Engineer: The target is a STAS domain-containing protein from Streptomyces, with this sequence: MDASSEDRPRGDVGFRQDGEGPVGVQYAAGGAWVIAARGDLDLTSLPPLDAALTAASAEHSQVILDVSGVTFGDSAFLNLMLRVHQNADLRVARPQPQLRRLLEITGADQVLDVRDDLDAVPRP

The starting minibinder is: SEEEEEMIIRFLRSFIKFRKILREKGLDSSKDVIGKFLLERVAELVEKYGDEEDKKEFKEVAKQ

Predicted structure:
């Protein structure tokens, strides 16, 4: 069944279809833009995610990176998140246990806003 | 745990490789953000989990 090369929800300007590669669904949630990431993220796979995060940072006051689909992230991935953090209000949501542990061991969780859920609370 | 240790070793080696690539391309401090925030913690991981080659290579890339 080849239903089409495009997965598209109808009529939503604040929603993007889930495609192939490291960038999943994107959608608006309140004043934030949510980007799902997935798979093994390293220097070779990151360019589409970098582009998505850069575009979202330019258009939205807050960006939520949903990493629930990320099975591995290396230093290039951490570097991308830290770079976006320097230039925008970035929240990192739903790390799987191994990624969560990496963020803790490296201390990145002391720098990045890491949350266990997707609830976009505008302020603490 | 062995899975956690393997993840750490994979990470520290990716850090070394990443900095080498940035240096080769002349893309240093503005693109190398992870070193700004995490260099000391990565150094601790290399000392605890890295082999002798990891330690040697880390020293080379830790100096700008």
């Amino acid at each position: 069944m080849d239903a089409s090369s495009e997965d598209r929800p109808r009529g939503d300007v604040g929603f993007r279809q889930d495609g192939e590669g490291p960038v999943g669904v994107q959608y608006a949630a309140g004043g934030a833009w949510v980007i799902a990431a997935r798979g093994d993220l390293d220097l070779t796979s990151l360019p589409p995610l970098d582009a998505a995060l850069t575009a979202a940072s330019a258009e939205h006051s807050q960006v939520i990176l949903d990493v629930s689909g990320v099975t591995f992230g290396d230093s290039a991935f951490l570097n991308l998140m830290l770079r976006v953090h320097q230039n925008a209000d970035l929240r990192v949501a739903r790390p799987q246990p191994q990624l969560r542990r990496l963020l803790e061991i490296t201390g990145a969780d002391q720098v990045l806003d890491v949350r266990d859920d997707l609830d976009a609370v505008p302020r603490p | 745990s062995e899975e956690e240790e393997e993840m750490i070793i994979r990470f520290l080696r990716s850090f070394i490789k990443f900095r080498k690539i940035l240096r080769e391309k002349g893309l240093d401090s503005s693109k190398d953000v992870i070193g700004k925030f995490l260099l000391e913690r990565v150094a601790e991981l290399v000392e605890k989990y890295g082999d002798e080659e990891d330690k040697k290579e880390f020293k080379e890339v830790a100096k700008q």

Analyst: All structures and effects on binding here are a model's predictions, not measurements.

Engineer: The first trial is p.Arg41Gln in the binder. Does binding go up, go down or stay flat?

Analyst: Down, as predicted. Glutamine still rests on target Thr106 from the second helix, but binder Phe37 loses target Val111. Arginine's longer reach or positive charge may suit this spot better. The starting design remains the parent, the best so far.

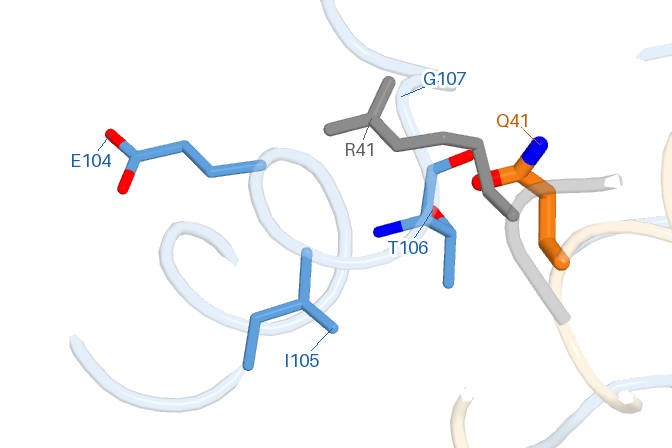
The p.Arg41Gln mutation beside target Glu104, Ile105, Thr106 and Gly107, with the old side chain gray, the new one orange and target residues blue. In every panel, a dashed line is a polar contact in that particular model; the discussion ignores those that don't recur across predictions.

Engineer: Is p.Glu4Leu an improvement on the parent?

Analyst: No, a predicted step backward. In the first helix, leucine keeps glutamate's packing on target Arg101 and Ile105 but cannot form its salt bridge with Arg101. Binder Phe18, Ile34 and Phe37 also lose contacts. A purely hydrophobic side chain may be a poor neighbor for that charged arginine.

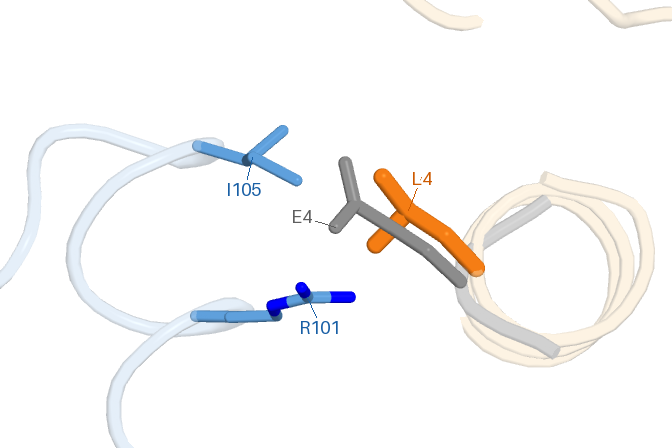
The p.Glu4Leu mutation with target Arg101 and Ile105.

Engineer: What does p.Gly35His do to affinity?

Analyst: Predicted affinity increases, and this becomes the parent. Neither residue makes a lasting target contact here, so the contacts don't explain it. Glycine is unusually flexible, and replacing it may steady the second helix.

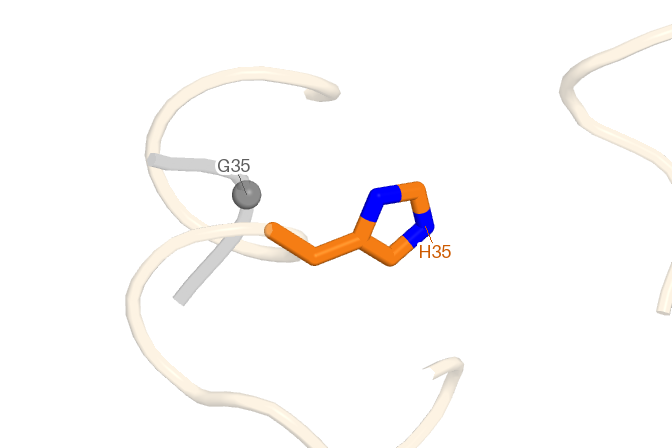
The p.Gly35His mutation, with no target residue near enough to draw.

Engineer: Does p.Phe11Val/p.Ser14Lys strengthen, weaken or preserve binding?

Analyst: It weakens it greatly, by this estimate, and the model finds no reliable placement for the binder. In the parent's first helix, Phe11 lies against target Asp74, Ser75, Leu78, Leu102 and Thr106, while Ser14 hydrogen-bonds to target Ser75. Valine may underfill the first site and lysine may crowd the second, but their effects can't be separated.

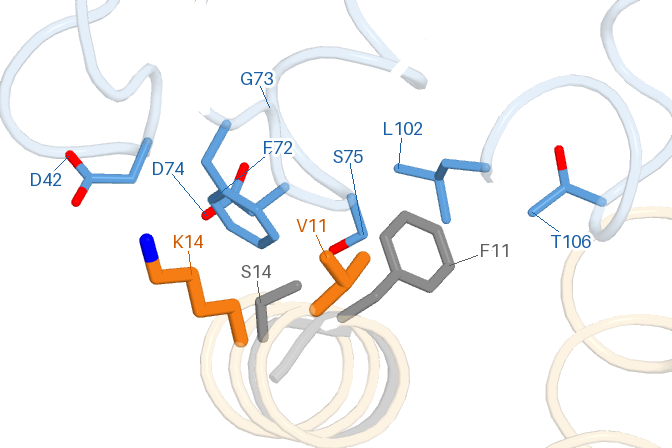
The p.Phe11Val/p.Ser14Lys variant overlaid on the parent's pose, near target Phe72, Asp74, Ser75, Leu102 and Thr106.

Engineer: Up, down or flat for p.Phe15Trp/p.Arg41Asn?

Analyst: Far down, in the prediction. Tryptophan keeps the first helix's contacts with target Ser75. Asparagine still touches target Thr106 but lacks the hydrogen bond that this parent's arginine makes to its backbone, and binder Glu4 loses target Ile105. Shortening position 41 is again a suspect, though the larger ring could contribute.

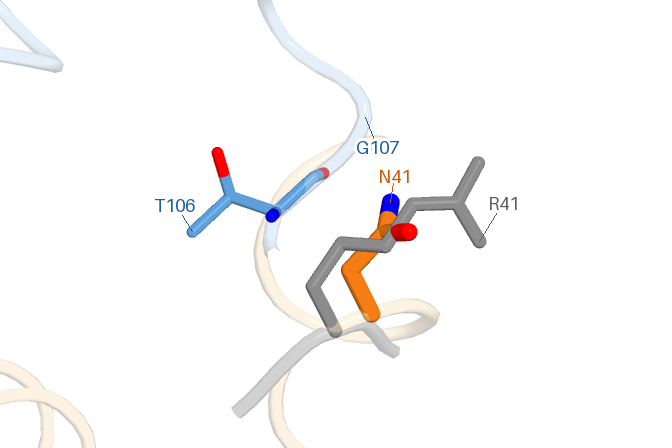
The p.Arg41Asn mutation beside target Thr106 and Gly107.

Engineer: Does p.Phe18Asn/p.Ile34Ala improve on the parent?

Analyst: Yes, a predicted improvement, and both mutations carry forward. In the first helix, Phe18 lies against target Leu43, Ala76 and Asn79. Asparagine keeps Leu43 and hydrogen-bonds to target Asp74 and Ser75, although binder Ser14 gives up part of its bonding to Ser75. In the second helix, alanine keeps target Asn79 and Leu82 but lets go of Arg83 and Gln86. Binder Leu22 also gains target Leu43. An amide plausibly suits this polar patch, but neither mutation can take the credit alone.

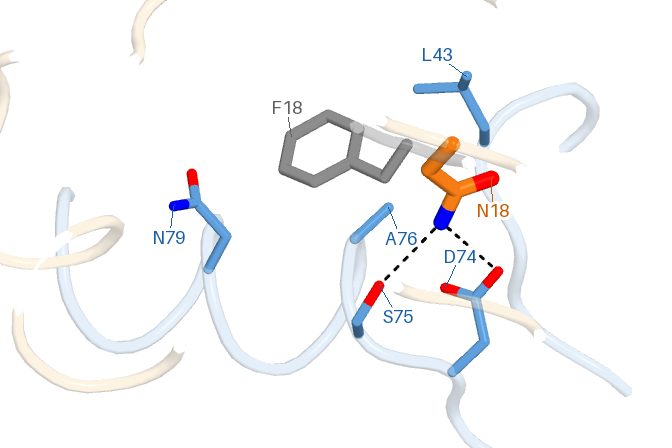
The p.Phe18Asn mutation among target Leu43, Asp74, Ser75, Ala76 and Asn79.

Engineer: How does p.Arg10Trp/p.Phe37Leu affect affinity?

Analyst: Predicted affinity decreases sharply. In the first helix, tryptophan touches target Phe72 and Asp74 but forfeits arginine's salt bridge to target Asp40. In the second, Phe37 covers target Leu82, Gly107, Ala108 and Val111, whereas leucine holds no lasting contact. Losing either the charge pair or the ring's hydrophobic coverage could be costly.

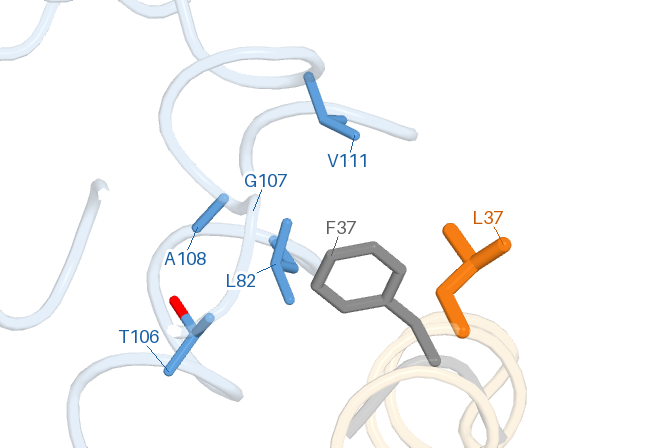
The p.Phe37Leu mutation near target Leu82, Thr106, Gly107, Ala108 and Val111.

Engineer: What is your estimate for p.Phe11Leu/p.Ile21Ser?

Analyst: Binding weakens greatly, by this estimate. Leucine retains only Ser75 and Leu102 among phenylalanine's target partners. Farther along the first helix, serine merely grazes target Leu43, which isoleucine packs against. Binder Arg10 also loses its salt bridge. Both mutations remove hydrophobic bulk, which probably loosens that helix's fit.

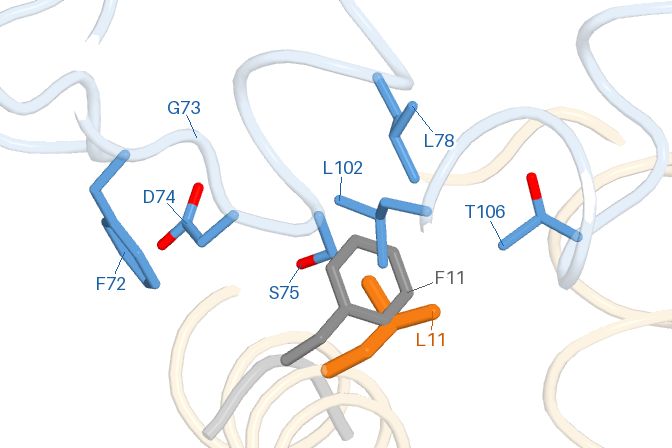
The p.Phe11Leu mutation among target Phe72, Asp74, Ser75, Leu78, Leu102 and Thr106.

Engineer: Which way does p.Met7Trp move binding?

Analyst: Down, according to the model. Methionine in the first helix touches target Gln98 and Leu102. Tryptophan keeps these, adds target Phe72 and Leu99, and hydrogen-bonds to Gln98, while binder Ala34 loses target Asn79. The richer local contacts don't explain the drop, though a rigid ring may fit less easily than flexible methionine.

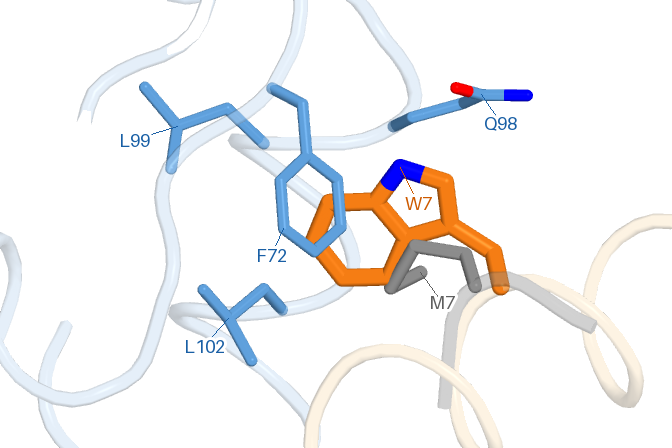
The p.Met7Trp mutation with target Phe72, Gln98, Leu99 and Leu102.

Engineer: Is p.Ser14Thr/p.Leu38Phe better than the parent?

Analyst: No, a large predicted step backward. Threonine loses serine's hydrogen bond to the backbone of target Ser75, and binder Phe15 loses its bond to Ser75 too. In the second helix, phenylalanine keeps target Leu78 and Leu82 but trades Asn79 for Thr106. Either the added methyl or the ring may crowd a close fit.

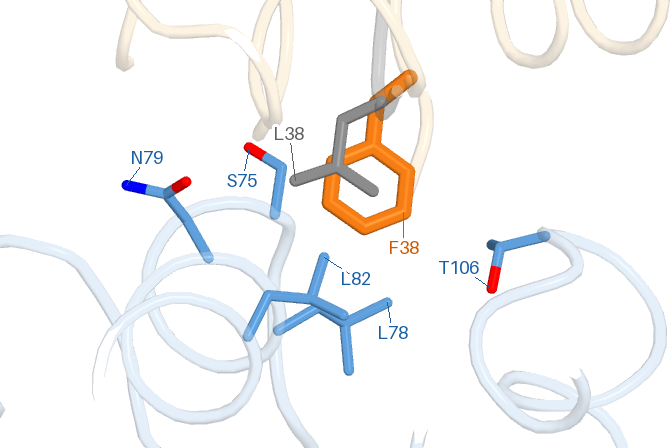
The p.Leu38Phe mutation near target Ser75, Leu78, Asn79, Leu82 and Thr106.

Engineer: What is the effect on affinity of p.Phe11Leu alone?

Analyst: Predicted affinity decreases. Leucine again loses target Asp74, Leu78 and Thr106, and binder Arg10 loses its bridge to target Asp40. This site seems to need the broad aromatic ring. The drop is smaller than with p.Ile21Ser included, suggesting that binder Ile21 contributes too.

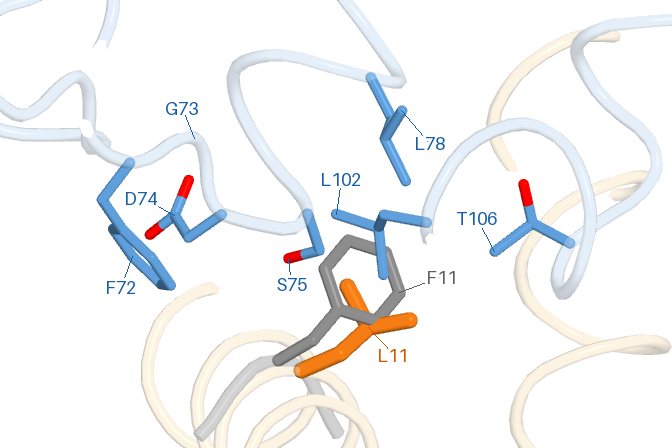
The p.Phe11Leu mutation alone, with target Asp74, Ser75, Leu78, Leu102 and Thr106.

Engineer: Does p.Gln64Asn strengthen, weaken or preserve binding?

Analyst: It preserves it, by this estimate, and the parent stays. The binder's terminal residue has no lasting target contact with either amide. Binder Ala34 loses target Asn79, apparently at little cost.

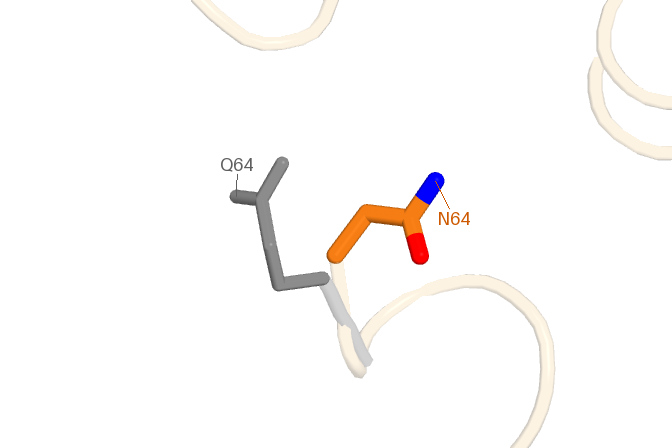
The p.Gln64Asn mutation, with no target residue in drawing range.

Engineer: Is p.Arg10Asn/p.Phe15Asp up, down or flat?

Analyst: Down, in the prediction. Asparagine loses both the salt bridge to target Asp40 and the packing on target Phe72. Aspartate still touches and hydrogen-bonds to target Ser75, but binder Ser14 loses its bond there. Removing a positive charge and adding a negative one may suit this acidic region poorly, though neither mutation is isolated.

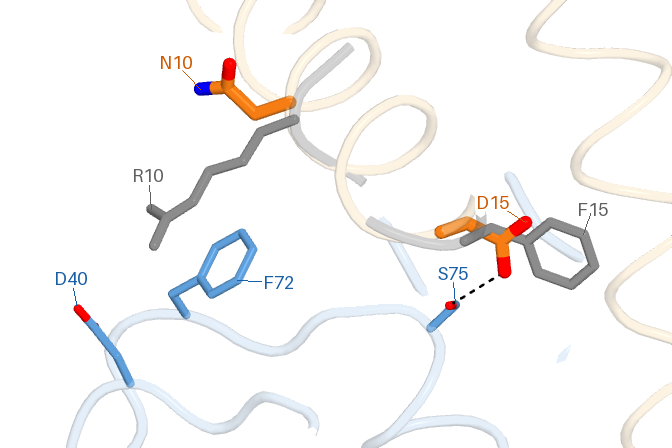
The p.Arg10Asn/p.Phe15Asp mutations with target Asp40, Phe72 and Ser75.

Engineer: Would p.Ile8Val/p.Phe11Ala improve on the parent?

Analyst: No, it is predicted to be far worse. In the first helix, valine keeps isoleucine's contact with target Ile105, but alanine only brushes target Leu102 and Ile105. Binder Glu4 loses target Arg101, and binder Met7 loses Leu102. Emptying the ring's site is the likelier cause, given the result with leucine alone, though valine may add to it.

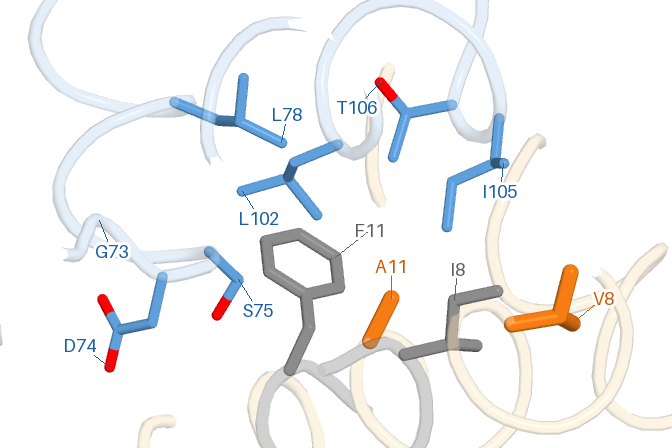
The p.Ile8Val/p.Phe11Ala mutations near target Asp74, Ser75, Leu78, Leu102, Ile105 and Thr106.

Engineer: How does affinity respond to p.Leu27Val?

Analyst: Predicted affinity increases, making this the new parent. Position 27 lies in the loop between the interface helices, and neither residue holds a target contact. Binder Ala34 loses target Asn79, which doesn't explain a gain. An effect on the loop's shape is possible.

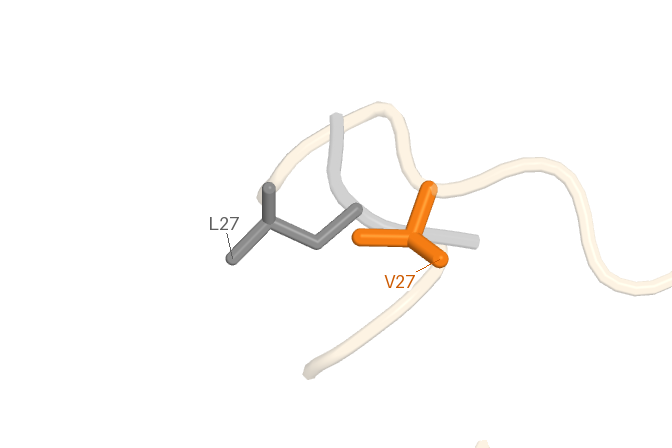
The p.Leu27Val mutation, with no target residue close enough to show.

Engineer: What do you estimate for p.Asp32Glu/p.Leu45Ala?

Analyst: Binding weakens greatly, by this estimate. In the loop, the longer glutamate touches target Asn79 without aspartate's hydrogen bond. In the second helix, alanine loses leucine's hold on target Ile105. Binder Val33 and Ala34 gain contacts, but binder Ser14 loses its bond to target Ser75 and binder Leu38 loses target Leu82. Either mutation could be shifting the fit.

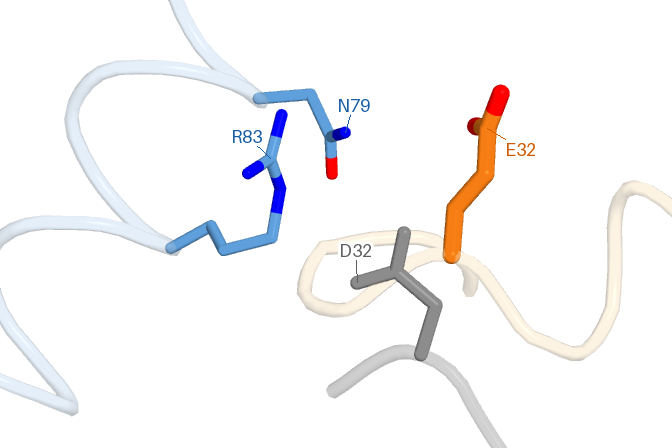
The p.Asp32Glu mutation beside target Asn79 and Arg83.

Engineer: Up, down or flat with p.Val33Ala?

Analyst: Flat, as modelled, so the parent stays. Both residues just skim target Gln86 from the start of the second helix, and binder Ala34 regains target Asn79. Valine's extra bulk seems to matter little at this edge.

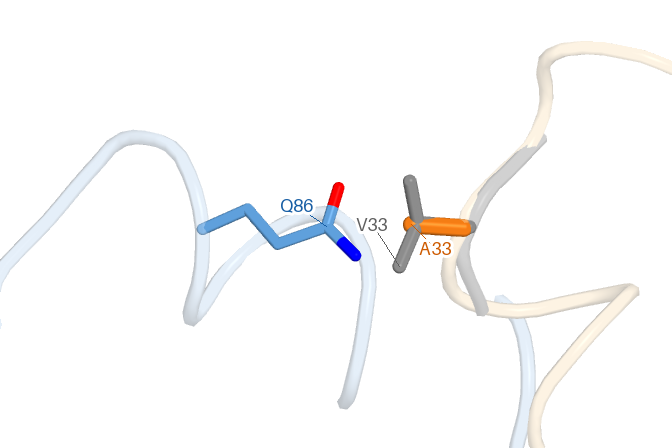
The p.Val33Ala mutation beside target Gln86.

Engineer: Is p.Asp32Tyr/p.Leu38Phe an improvement?

Analyst: No, a large predicted step backward. Tyrosine touches target Asn79 but loses aspartate's hydrogen bond. Phenylalanine keeps leucine's target partners, Leu78, Asn79 and Leu82, while binder Phe37 loses target Ala108. The missing bond and crowding by the ring are both plausible causes, but neither position is varied alone.

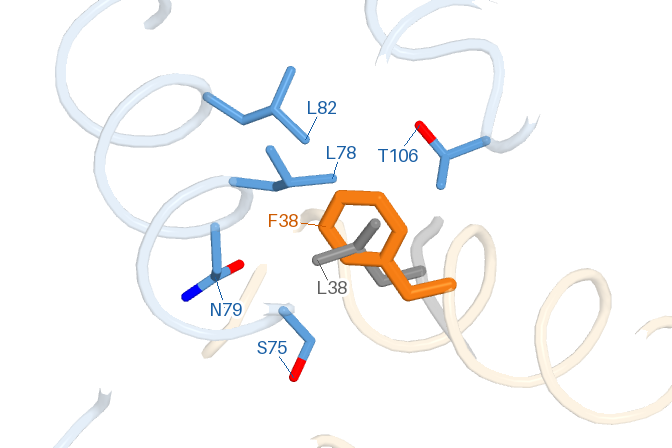
The p.Leu38Phe mutation with target Ser75, Leu78, Asn79, Leu82 and Thr106.

Engineer: What effect does p.Glu4Gln have on affinity?

Analyst: No discernible effect is predicted, and the parent stays. Glutamine rests on target Arg101 without the salt bridge or the contact with target Ile105. The charge thus seems dispensable here. Given leucine's result in an earlier parent, polarity may matter more.

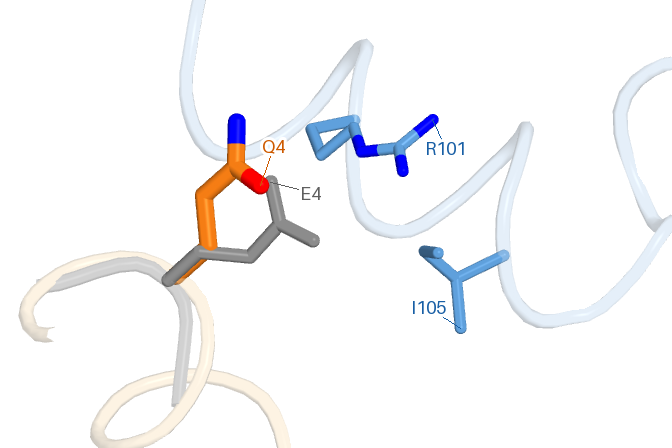
The p.Glu4Gln mutation with target Arg101 and Ile105.

Engineer: Which design is best overall?

Analyst: The one carrying p.Phe18Asn/p.Leu27Val/p.Ile34Ala/p.Gly35His. It is predicted to be far better than the start, with a confidently modelled interface. Its sequence is: SEEEEEMIIRFLRSFIKNRKILREKGVDSSKDVAHKFLLERVAELVEKYGDEEDKKEFKEVAKQ

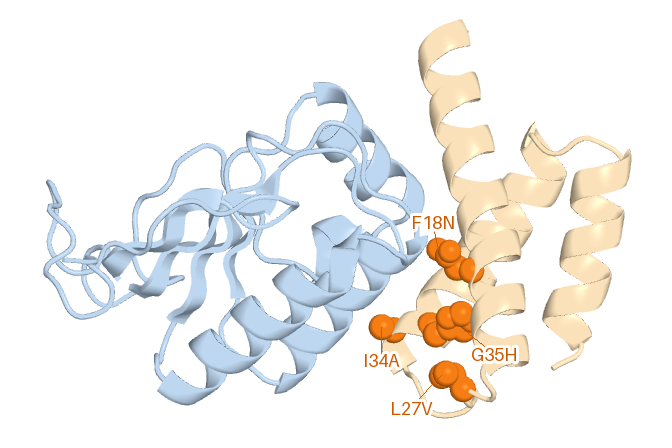
The final complex, with the target pale blue, the binder pale orange and side chains that differ from the start as orange spheres.

Engineer: What does this target want from a binder?

Analyst: On the binder's first helix, the predictions favor aromatic Phe11 against target Leu78, Leu102 and Thr106, with flexible Met7 nearby and hydrophobic Ile21 on target Leu43. They favor a polar residue at position 4 beside target Arg101, and a long arginine at 41 on the second helix, against target Thr106.

Other preferences rest on paired mutations and are less certain. Binder Arg10 pairs with target Asp40, small polar Ser14 and Asn18 bond around target Asp74 and Ser75, and short Asp32 bonds to target Asn79. Binder Ala34, Phe37 and Leu38 cover target Leu82, while binder Leu45 meets target Ile105. Binder Val27 and His35 are also favored, perhaps for their effect on its own shape.

The predictions argue against shrinking binder Phe11, shortening Arg41, or placing leucine at 4 or tryptophan at 7. More tentatively, they advise against enlarging positions 14, 32 and 38, or trimming the hydrophobic side chains at 21, 37 and 45.